# Mutational analysis of a minibinder against a PhoU domain-containing protein

The surface covered by the binder is a largely helical face of the target, with a greasy centre of aromatic and aliphatic side chains and a rim that carries several positive charges. The target is a PhoU domain-containing protein from Marinitoga; PhoU proteins are best known for their part in bacterial phosphate regulation. The binder is a minibinder of 65 residues, built from short helices. All structures described here, and every gain, loss or neutral result, are computational estimates and not measurements. Whether any of these designs binds in reality is unknown.

Target sequence: MIELLSEKTQKEVISFHNEILKMGRLVQGMFLKFKDAFFEKNASLSEEIIKQDMRVDFIEARLEYKSMEILAINNLYGTYFKVVFLGNKIIGILESMADLCEIMAKNNLDLLSYPNSINPYQFEDLFDISQNMLGESLKLFSNIVENKNTHITRESIELAKMICKTDTEVDALYNAFKRNLMGKVRKDNFRSIMANIEILSNLEKFSDLTTNIAEYSIFILTGDRYKCSKEGFDIFYSLGE

Starting binder sequence: MTEEEIDAARRQFVREYEDPELLAELARFLRRVADVVGDRPVLLRDLAEAAERGAAELDERRRRR

Predicted starting complex, target first:
């Protein structure tokens, strides 16, 4: 049942949801900047990303405070409450993803100092896939607002299934790249190889976090708790199964 | 909220979330909000306690099975 809320309260929750999307677009921009810094071997861009983390931290704190203001003034139940509560979980995920961009930027600065560098373009597909997964997870989160119908709900579940499947492909690609790099380890390239593996590992974590955004978004949209696992994106039942 | 209303809210949280870990996260969220803005107007600490009881009941049922 749709909860009756004042027009003002509905606007506040929608505004909160939109602010999370803006935060998501900022994280997308940070990832794109890291992608450029990595492929162009750019120390200055890497240093910029490291400085940007403070801005994301500020936005996180502000949105958490806004969620508390909404709950202090309003009695929320149902879907609107889920938006505020699970929106806060998504804010934390986005901050973690920004932290990963900062960590990768620091790793890239270390990598640039090492001899016998590896051609970064061999990993381009993994970066492109990770970029697309964040975009798709934010699109899924954007679908929560307003007049949902069976078609939009079905499309959203299919999008979440695709994100979950793609994360399995990212895991497989990362493991294949790691094995190949480990096979090429020598005394003169060890630091370069390990720095690349560390960046790719954090990229895999970045991609995994997009599935958590998808899981929470589907819970808000459908009321059903879905989980991404090796077997796919399926309803989670803690009591019955 | 009366005791009966809090108990009804606890049962509703359990039914809607069906995940003791998520209910524990919900309780922590509600307590954090109450610490920052106080218990007005919604008795946030009472709702947090309801979520905690729901999580404990789910965990206990899982252990008995």
């Amino acid at each position: 049942m749709i909860e009756l809320l004042s027009e003002k309260t509905q606007k506040e929750v929608i505004s909160f949801h939109n602010e999370i999307l803006k935060m998501g677009r900022l994280v997308q921009g940070m990832f794109l900047k890291f992608k450029d810094a990595f492929f162009e071997k750019n120390a200055s861009l890497s240093e910029e990303i490291i400085k940007q983390d403070m801005r994301v931290d500020f936005i996180e704190a502000r949105l958490e405070y806004k969620s508390m203001e909404i709950l202090a003034i309003n009695n929320l139940y149902g879907t609107y409450f889920k938006v505020v509560f699970l929106g806060n979980k998504i804010i934390g995920i986005l901050e973690s993803m920004a932290d990963l961009c900062e960590i990768m930027a620091k790793n890239n600065l270390d990598l640039l100092s090492y001899p016998n560098s590896i051609n970064p373009y061999q990993f381009e597909d993994l970066f492109d896939i990770s970029q697309n997964m964040l975009g798709e997870s934010l699109k899924l989160f954007s679908n929560i607002v307003e007049n949902k119908n069976t078609h939009i709900t079905r499309e959203s579940i299919e999008l979440a299934k695709m994100i979950c499947k793609t994360d399995t492909e990212v895991d497989a690609l990362y493991n294949a790249f790691k094995r190949n790099l480990m096979g090429k380890v020598r005394k003169d390239n060890f630091r370069s190889i390990m720095a690349n593996i560390e960046i790719l590992s954090n990229l895999e974590k970045f991609s995994d976090l997009t599935t958590n955004i998808a899981e929470y978004s589907i819970f808000i949209l459908t009321g059903d708790r879905y989980k991404c696992s090796k077997e796919g994106f399926d309803i989670f039942y803690s009591l019955g199964e | 909220m009366t005791e009966e209303e809090i108990d009804a809210a606890r049962r509703q949280f359990v039914r809607e979330y069906e995940d003791p870990e998520l209910l524990a996260e919900l309780a922590r969220f509600l307590r954090r909000v109450a610490d920052v803005v106080g218990d007005r107007p919604v008795l946030l600490r009472d709702l947090a306690e309801a979520a905690e009881r729901g999580a404990a009941e789910l965990d206990e049922r899982r252990r008995r099975r």

## The starting interface

Helix 2 of the binder supplies most of the modelled contact. Its Leu22, Leu26, Phe29, Leu30, Val33, Val36 and Val37 form a hydrophobic stripe that lies against target residues Met68, Leu71, Ala72, Phe81, Phe85 and Phe219. Tyr17, on helix 1, adds to the packing on Phe85 and Phe219. Around this core sit acidic binder residues paired with basic target residues: Glu16 with Lys82, Asp19 with Arg225 and Lys227, and Glu25 with Lys89. At the far end of the chain, binder Arg65 hydrogen-bonds to the backbone of target Leu239.

Each round below changes one or two binder residues in the current lead, and a variant replaces that lead only if its predicted binding is better.

## Round 1: V37F

The V37F variant shows improved predicted binding to the target and becomes the current lead. Residue 37 sits towards the end of helix 2, where the original valine touches target Met68 and Ala72. The phenylalanine keeps both neighbours and also reaches Tyr65 and Glu69. A likely reason for the gain is that the larger aromatic ring covers more of this mostly hydrophobic patch than valine can.

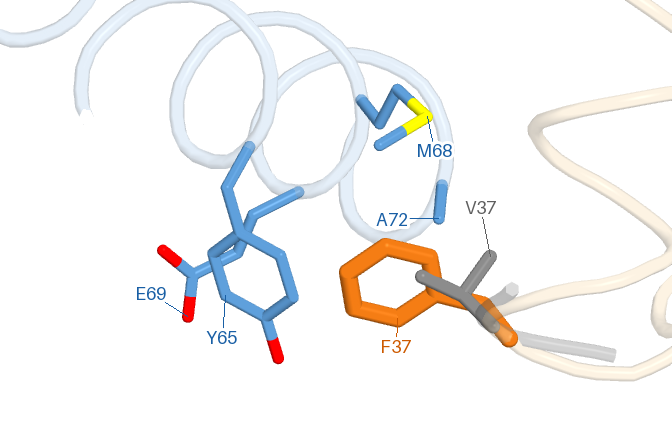
V37F on the binder, with the old side chain in gray, the new one in orange and target residues Tyr65, Met68, Glu69 and Ala72 in blue. Throughout, dashed lines are the polar contacts of just the one model drawn; the text counts only contacts that most of the models share.

## Round 2: E25Q

The predicted effect of E25Q on binding is detrimental, and the current lead stays as it was. Glu25 lies on helix 2 and forms a salt bridge with target Lys89. Glutamine is nearly the same size but uncharged, and the model leaves it with only a hydrogen bond to that lysine. The loss of charge pairing probably costs more than is recovered by small packing gains elsewhere, such as binder Phe13 against target Phe81.

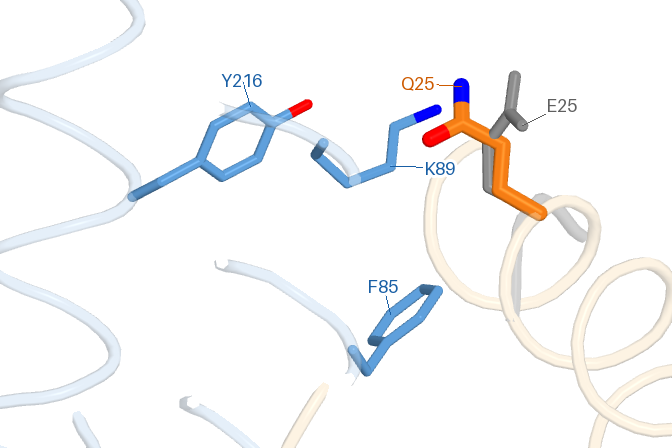
E25Q on the binder, shown with target residues Phe85, Lys89 and Tyr216.

## Round 3: L22Y and F29I

With L22Y and F29I together on the binder, predicted binding falls far below that of the current lead, which is kept. Both positions belong to the hydrophobic stripe of helix 2. Leu22 packs against target Phe85, Leu86, Phe219 and Arg225, while Phe29 packs against Met68, Leu71 and Phe85. The model finds no trustworthy placement for the double mutant, so its new contacts cannot be read. Disturbed core packing is a reasonable inference, but this round cannot divide the loss between the two mutations.

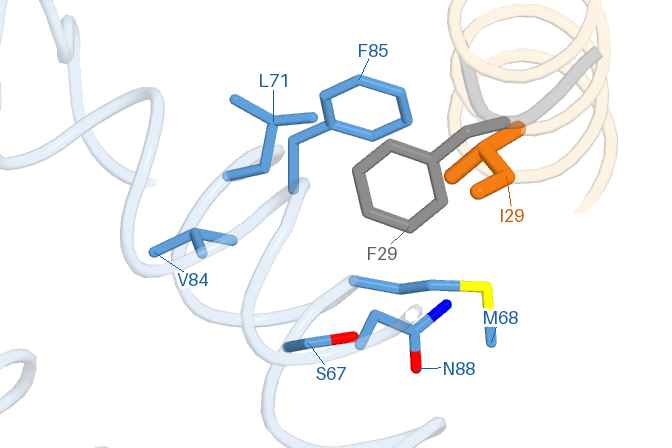
F29I laid onto the earlier design's pose, with target residues Ser67, Met68, Leu71, Val84, Phe85 and Asn88.

## Round 4: R40G

If this binder is edited by R40G, it is predicted to bind the target more strongly, and the variant becomes the current lead. Arg40 is in the loop after helix 2, where it only grazes target Ala72. Glycine has no side chain to offer and makes no lasting contact with the target. The interface therefore does not explain the improvement, and its cause stays open.

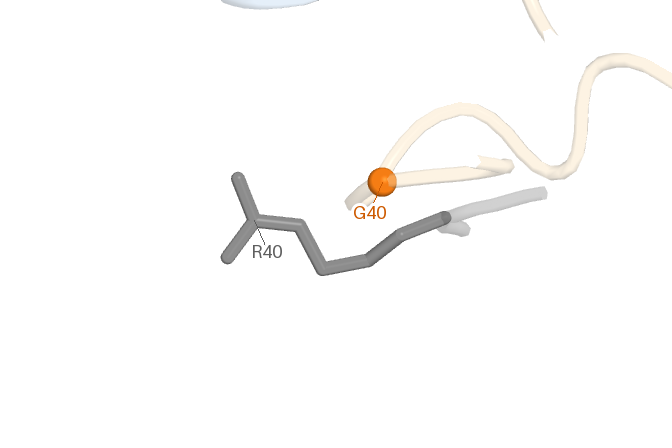
R40G in the loop of the binder, where no target residue is close enough to be drawn.

## Round 5: V36E

Applied to this binder, V36E is predicted to be neutral for binding the target, so the current lead is retained. Val36 is on helix 2, where it has only a marginal contact with target Tyr65. The glutamate packs on the same tyrosine, and binder Arg61 gains a contact with target Leu239. The likely reading is that this position lies near the edge of the interface, where a charged side chain need not be buried.

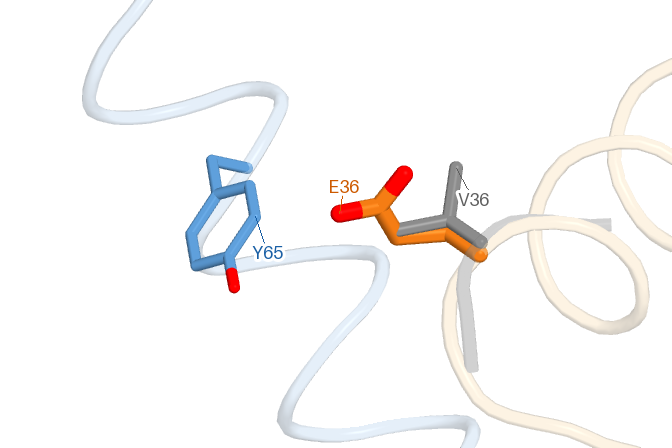
V36E on the binder, shown with target residue Tyr65.

## Round 6: E25K and F29I

In our computational screen, E25K combined with F29I is predicted to weaken binding severely, and the current lead does not change. Glu25 both packs on target Lys89 and forms a salt bridge with it; Phe29 sits on Met68, Leu71 and Phe85. No reliable pose emerges for the variant. Lysine at position 25 would set a positive charge near another positive charge, which is a plausible source of trouble. F29I also alters the core, however, so the two contributions remain entangled.

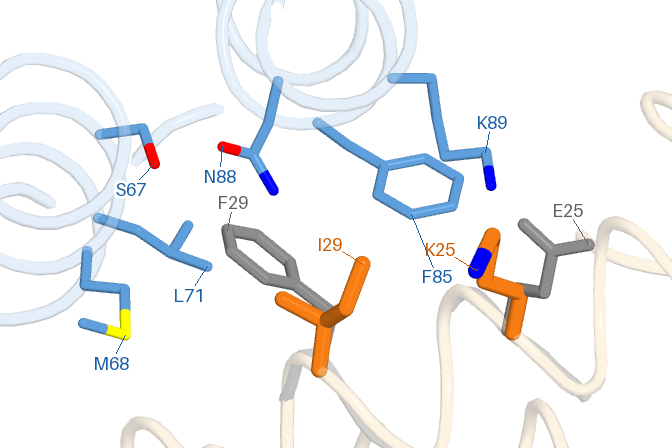
E25K and F29I laid onto the earlier design's pose, with target residues Ser67, Met68, Leu71, Phe85, Asn88 and Lys89.

## Round 7: E25D and L44W

The variant carrying E25D and L44W shows improved predicted binding to the target, and both mutations pass into the current lead. On helix 2, the shorter Asp25 keeps the salt bridge and the packing with target Lys89 and adds a contact with Phe85. On helix 3, Trp44 still packs on target Leu71, as Leu44 did. Retained charge at one site and a larger hydrophobic surface at the other may both help, but the mutations are never tested separately and neither can claim the gain.

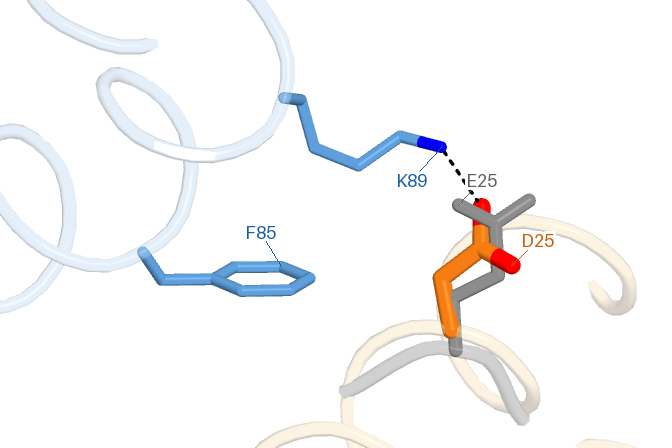
E25D on the binder, shown with target residues Phe85 and Lys89.

## Round 8: L22A and D25N

The predicted effect of L22A with D25N on binding is strongly detrimental, and the current lead is kept. Leu22 covers target Phe85, Leu86, Phe219 and Arg225, and Asp25 holds Lys89 through its charge. Alanine removes most of the hydrophobic side chain, and asparagine removes the charge. With both losses made at once and no dependable pose, the damage cannot be assigned to one of them.

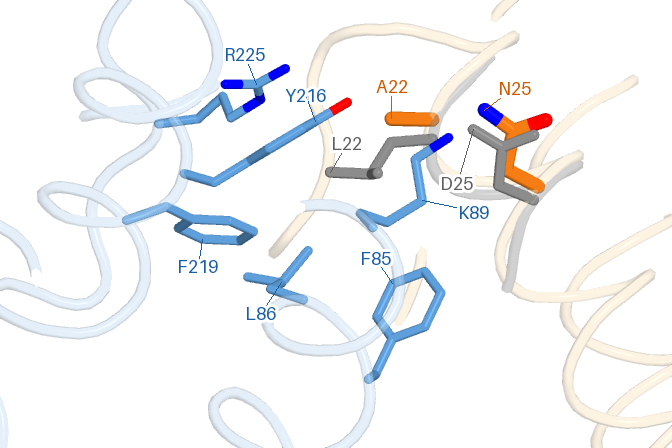
L22A and D25N laid onto the earlier design's pose, with target residues Phe85, Leu86, Lys89, Tyr216, Phe219 and Arg225.

## Round 9: L22E and D25Y

With L22E and D25Y on the binder, predicted binding is again far down against the current lead, which stands. The glutamate would bring a charge into a site where leucine packs mainly on hydrophobic target residues, and the tyrosine gives up the acidic partner of Lys89. Either change could plausibly hurt. The model does not settle on a pose, and the pair offers no way to separate them.

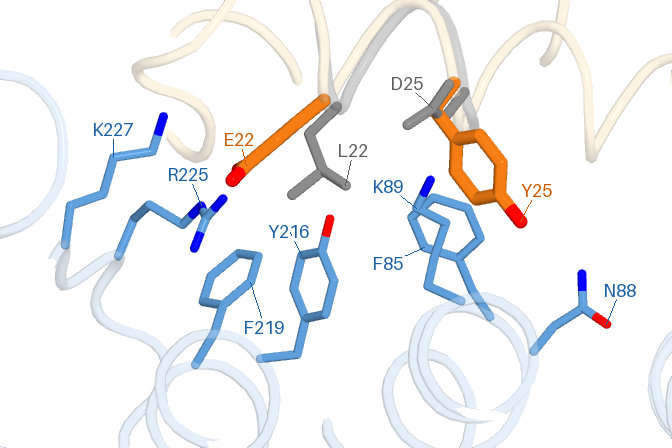
L22E and D25Y laid onto the earlier design's pose, with target residues Phe85, Asn88, Lys89, Tyr216, Phe219, Arg225 and Lys227.

## Round 10: D25A and L26F

If this binder is edited by D25A and L26F, it is predicted to bind the target far less strongly, and the current lead remains. Asp25 loses its charge, and with it the salt bridge to Lys89. Leu26, next along helix 2, packs on target Phe81 and Phe85, and phenylalanine may be too bulky for that space. Since the variant has no confident placement, that remains a conjecture, and the shares of the two mutations are unknown.

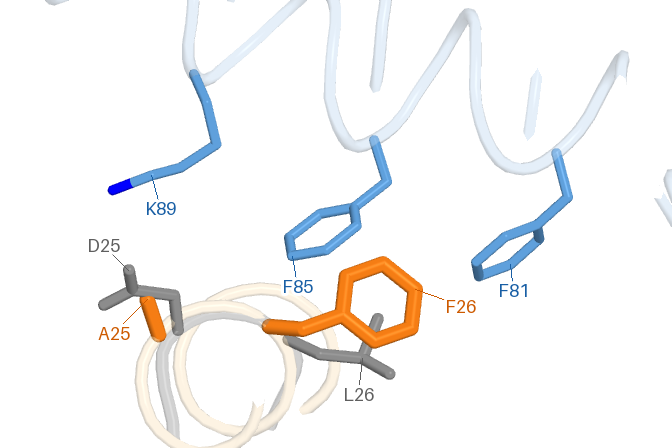
D25A and L26F laid onto the earlier design's pose, with target residues Phe81, Phe85 and Lys89.

## Round 11: R15M and D19R

Applied to this binder, R15M with D19R is predicted to be detrimental to binding the target, so the current lead is unchanged. Residue 15, on helix 1, has no steady contact with the target before or after. Asp19, in the loop before helix 2, forms salt bridges with target Arg225 and Lys227; its arginine replacement packs on Phe236 but lies close to Arg225 with the same charge. Leu22 also loses its contacts with Leu86 and Arg225. The contacts point to charge repulsion from D19R, though it is not tested alone.

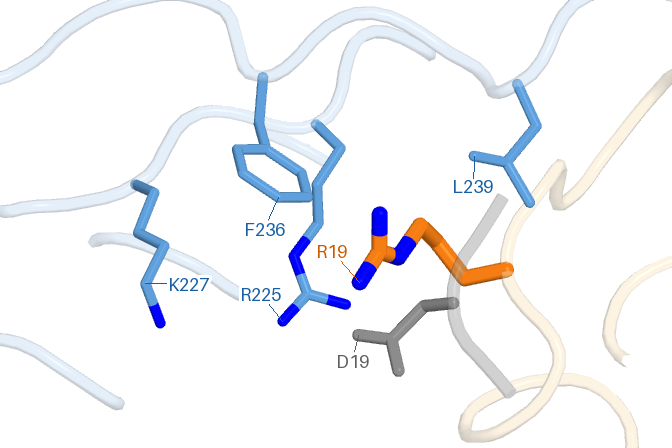
D19R on the binder, shown with target residues Arg225, Lys227, Phe236 and Leu239.

## Round 12: L26Y

In our computational screen, L26Y is predicted to weaken binding severely, and the current lead holds. This mutation stands alone, so the loss belongs to it. Leu26 packs on target Phe81 and Phe85 in the middle of the hydrophobic stripe. Tyrosine is larger and carries a polar hydroxyl group, either of which may be poorly accommodated there. The variant's pose is too uncertain to show which matters.

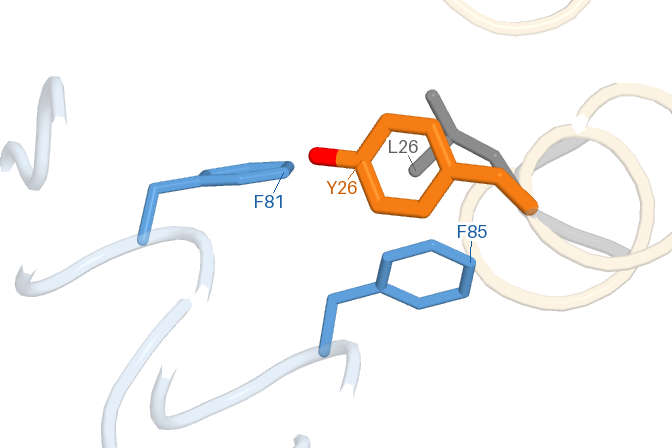
L26Y laid onto the earlier design's pose, with target residues Phe81 and Phe85.

## Round 13: E18G and V36R

The variant with E18G and V36R shows unchanged predicted binding to the target, and the current lead is retained. Glu18, in the loop after helix 1, packs on target Ser238, whereas glycine makes only fleeting contact there. At position 36, arginine trades valine's contact with Met68 for one with Tyr65. Binder Arg61 also gains hydrogen bonds to the backbone of Leu239 and Gly240. Small losses and gains may simply balance, with both sites lying towards the margin.

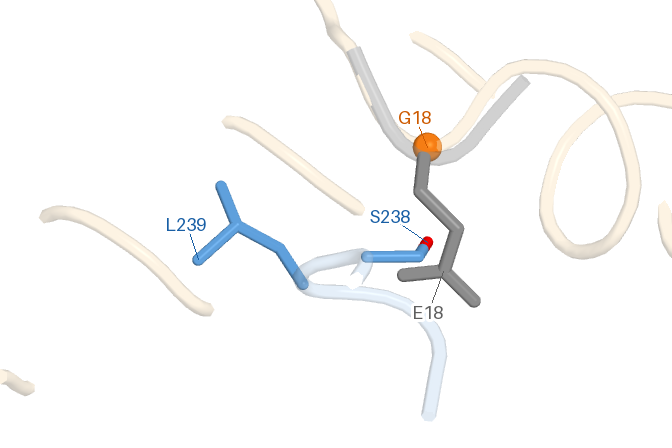
E18G on the binder, shown with target residues Ser238 and Leu239.

## Round 14: E18F and F37Q

The predicted effect of E18F with F37Q on binding is detrimental, and the current lead stays in place. Phe37 packs on target Tyr65, Met68, Glu69 and Ala72; glutamine replaces that packing with a hydrogen bond to the backbone of Met68. Phe18 shifts its contact from Ser238 to Glu241. Binder Phe13 gains packing on Leu76 and Tyr77, without rescuing the result. Lost hydrophobic cover at position 37 is a likely contributor, but E18F may also play a part.

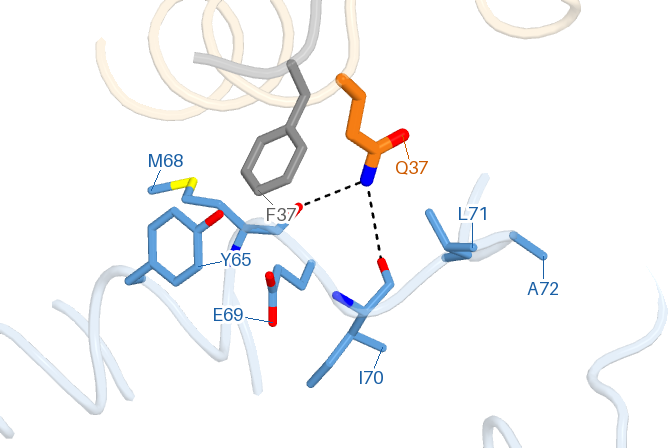
F37Q on the binder, shown with target residues Tyr65, Met68, Glu69, Ile70, Leu71 and Ala72.

## Round 15: F29N

With F29N on the binder, predicted binding drops far below the current lead, which is kept. Phe29 is central to helix 2 and packs on target Ser67, Met68, Leu71, Phe85 and Asn88. Asparagine is smaller and polar, so it probably cannot replace the ring's hydrophobic contact. No settled pose is available to check this, but the large loss comes from a single mutation.

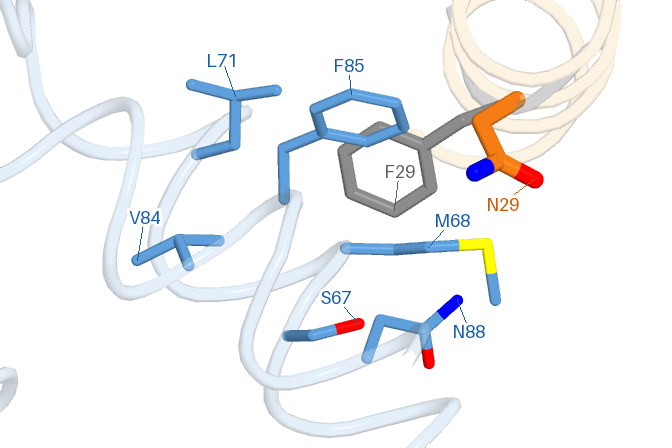
F29N laid onto the earlier design's pose, with target residues Ser67, Met68, Leu71, Val84, Phe85 and Asn88.

## Round 16: L30Y

If this binder is edited by L30Y, it is predicted to bind the target far less strongly, and the current lead remains. Leu30 has only light contact with target Leu71 and Phe81, yet tyrosine here finds no steady partner and the whole pose shifts. Asp19 loses its salt bridge with Lys227, and Leu22 loses Phe85 and Leu86. The extra bulk probably does not fit the original arrangement, so the harm spreads well beyond the mutated site.

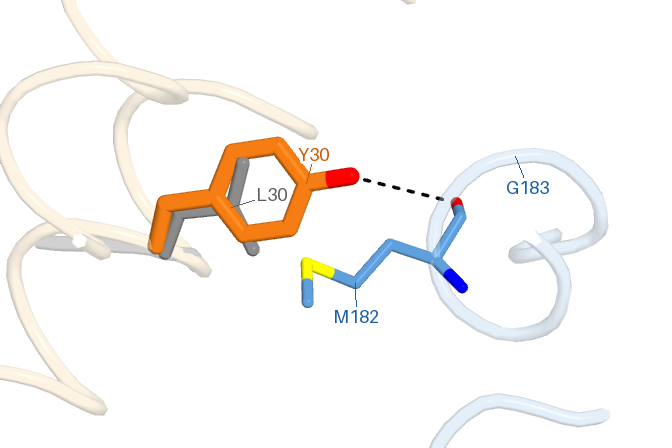
L30Y, with the old binder laid onto the new pose and target residues Met182 and Gly183 drawn.

## Round 17: F29Y

Applied to this binder, F29Y is predicted to be neutral for binding the target, and the current lead is not replaced. Tyrosine retains the aromatic packing on target Met68, Leu71, Phe85 and Asn88, and it adds hydrogen bonds to the side chain and backbone of Ser67. These bonds bring no predicted gain, perhaps because the hydroxyl group must give up contact with water to form them.

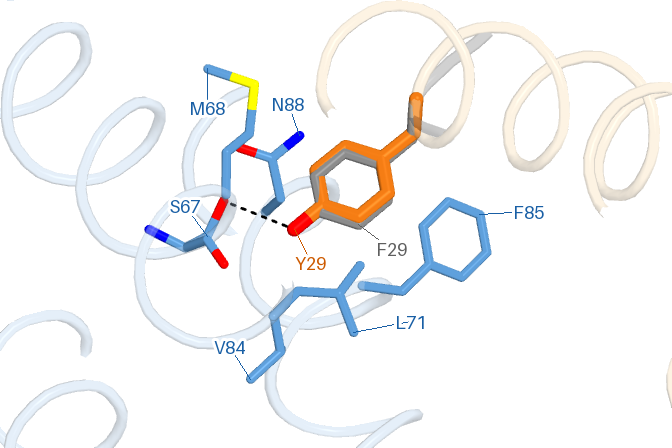
F29Y on the binder, shown with target residues Ser67, Met68, Leu71, Val84, Phe85 and Asn88.

## Round 18: L22Y

In our computational screen, L22Y is predicted to weaken binding severely, and the current lead is unchanged. Leu22 packs on target Phe85, Leu86, Phe219 and Arg225, and the tyrosine variant yields no reliable pose. Its greater size and added polarity are the probable difficulties. Tested alone, L22Y is enough to cause a large predicted loss, so the failure of L22Y with F29I does not reveal what F29I does.

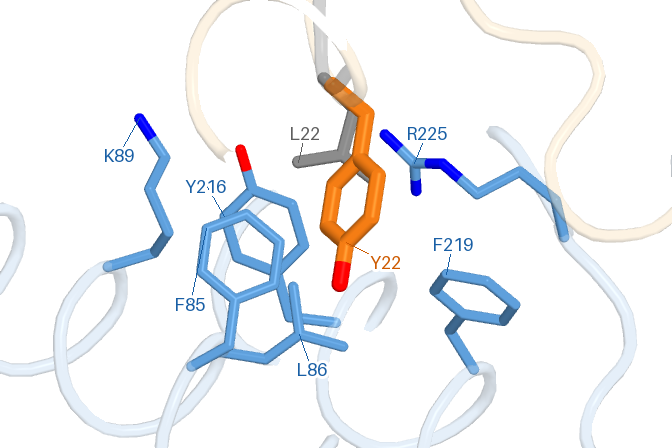
L22Y laid onto the earlier design's pose, with target residues Phe85, Leu86, Lys89, Tyr216, Phe219 and Arg225.

## The final design

The best design overall is the lead established by E25D and L44W, which also carries V37F and R40G. Its predicted binding is far better than that of the starting binder, and its modelled interface is confident.

Final binder sequence: MTEEEIDAARRQFVREYEDPELLADLARFLRRVADVFGDGPVLWRDLAEAAERGAAELDERRRRR

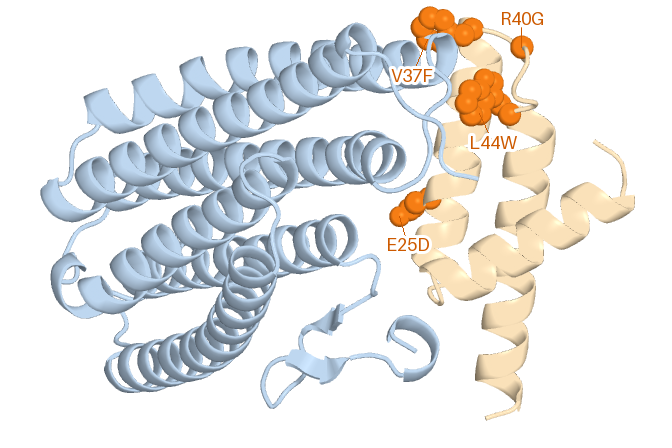
The whole final complex, with the target in pale blue, the binder in pale orange and the side chains that differ from the start as orange spheres.

## What this target wants from a binder

The predictions favor a hydrophobic stripe along helix 2, fitted closely to the target's helical face. Leucine is the best residue tried at positions 22, 26 and 30. Tyrosine alone is strongly unfavorable at each of them, and the other replacements at 22 and 26 also fail, though always alongside a change at position 25. Position 29 calls for an aromatic ring: phenylalanine and tyrosine are predicted to serve equally well against Met68, Leu71 and Phe85, while asparagine is not tolerated. Isoleucine appears only in failed pairs, so its own effect is unsettled. At position 37, phenylalanine is favored over valine, and glutamine looks unpromising, with the caveat that it was tried together with E18F.

Around that stripe, the predictions favor acidic side chains facing the target's basic rim. Position 25 should keep a negative charge opposite Lys89: glutamine alone weakens predicted binding, and aspartate occurs in the best design, although its gain is shared with L44W. Asp19 suits Arg225 and Lys227, and a positive charge there is best avoided, as far as a paired test can show. Glu16 has a similar partnership with Lys82, but it was never varied.

The margins allow more freedom. Position 36 accepts glutamate, and also arginine when paired with E18G, with little predicted change. Glycine at position 40 is favored for reasons that the contacts do not reveal. The main things to avoid are bulky or polar replacements among the core leucines and the loss of negative charge beside the basic rim.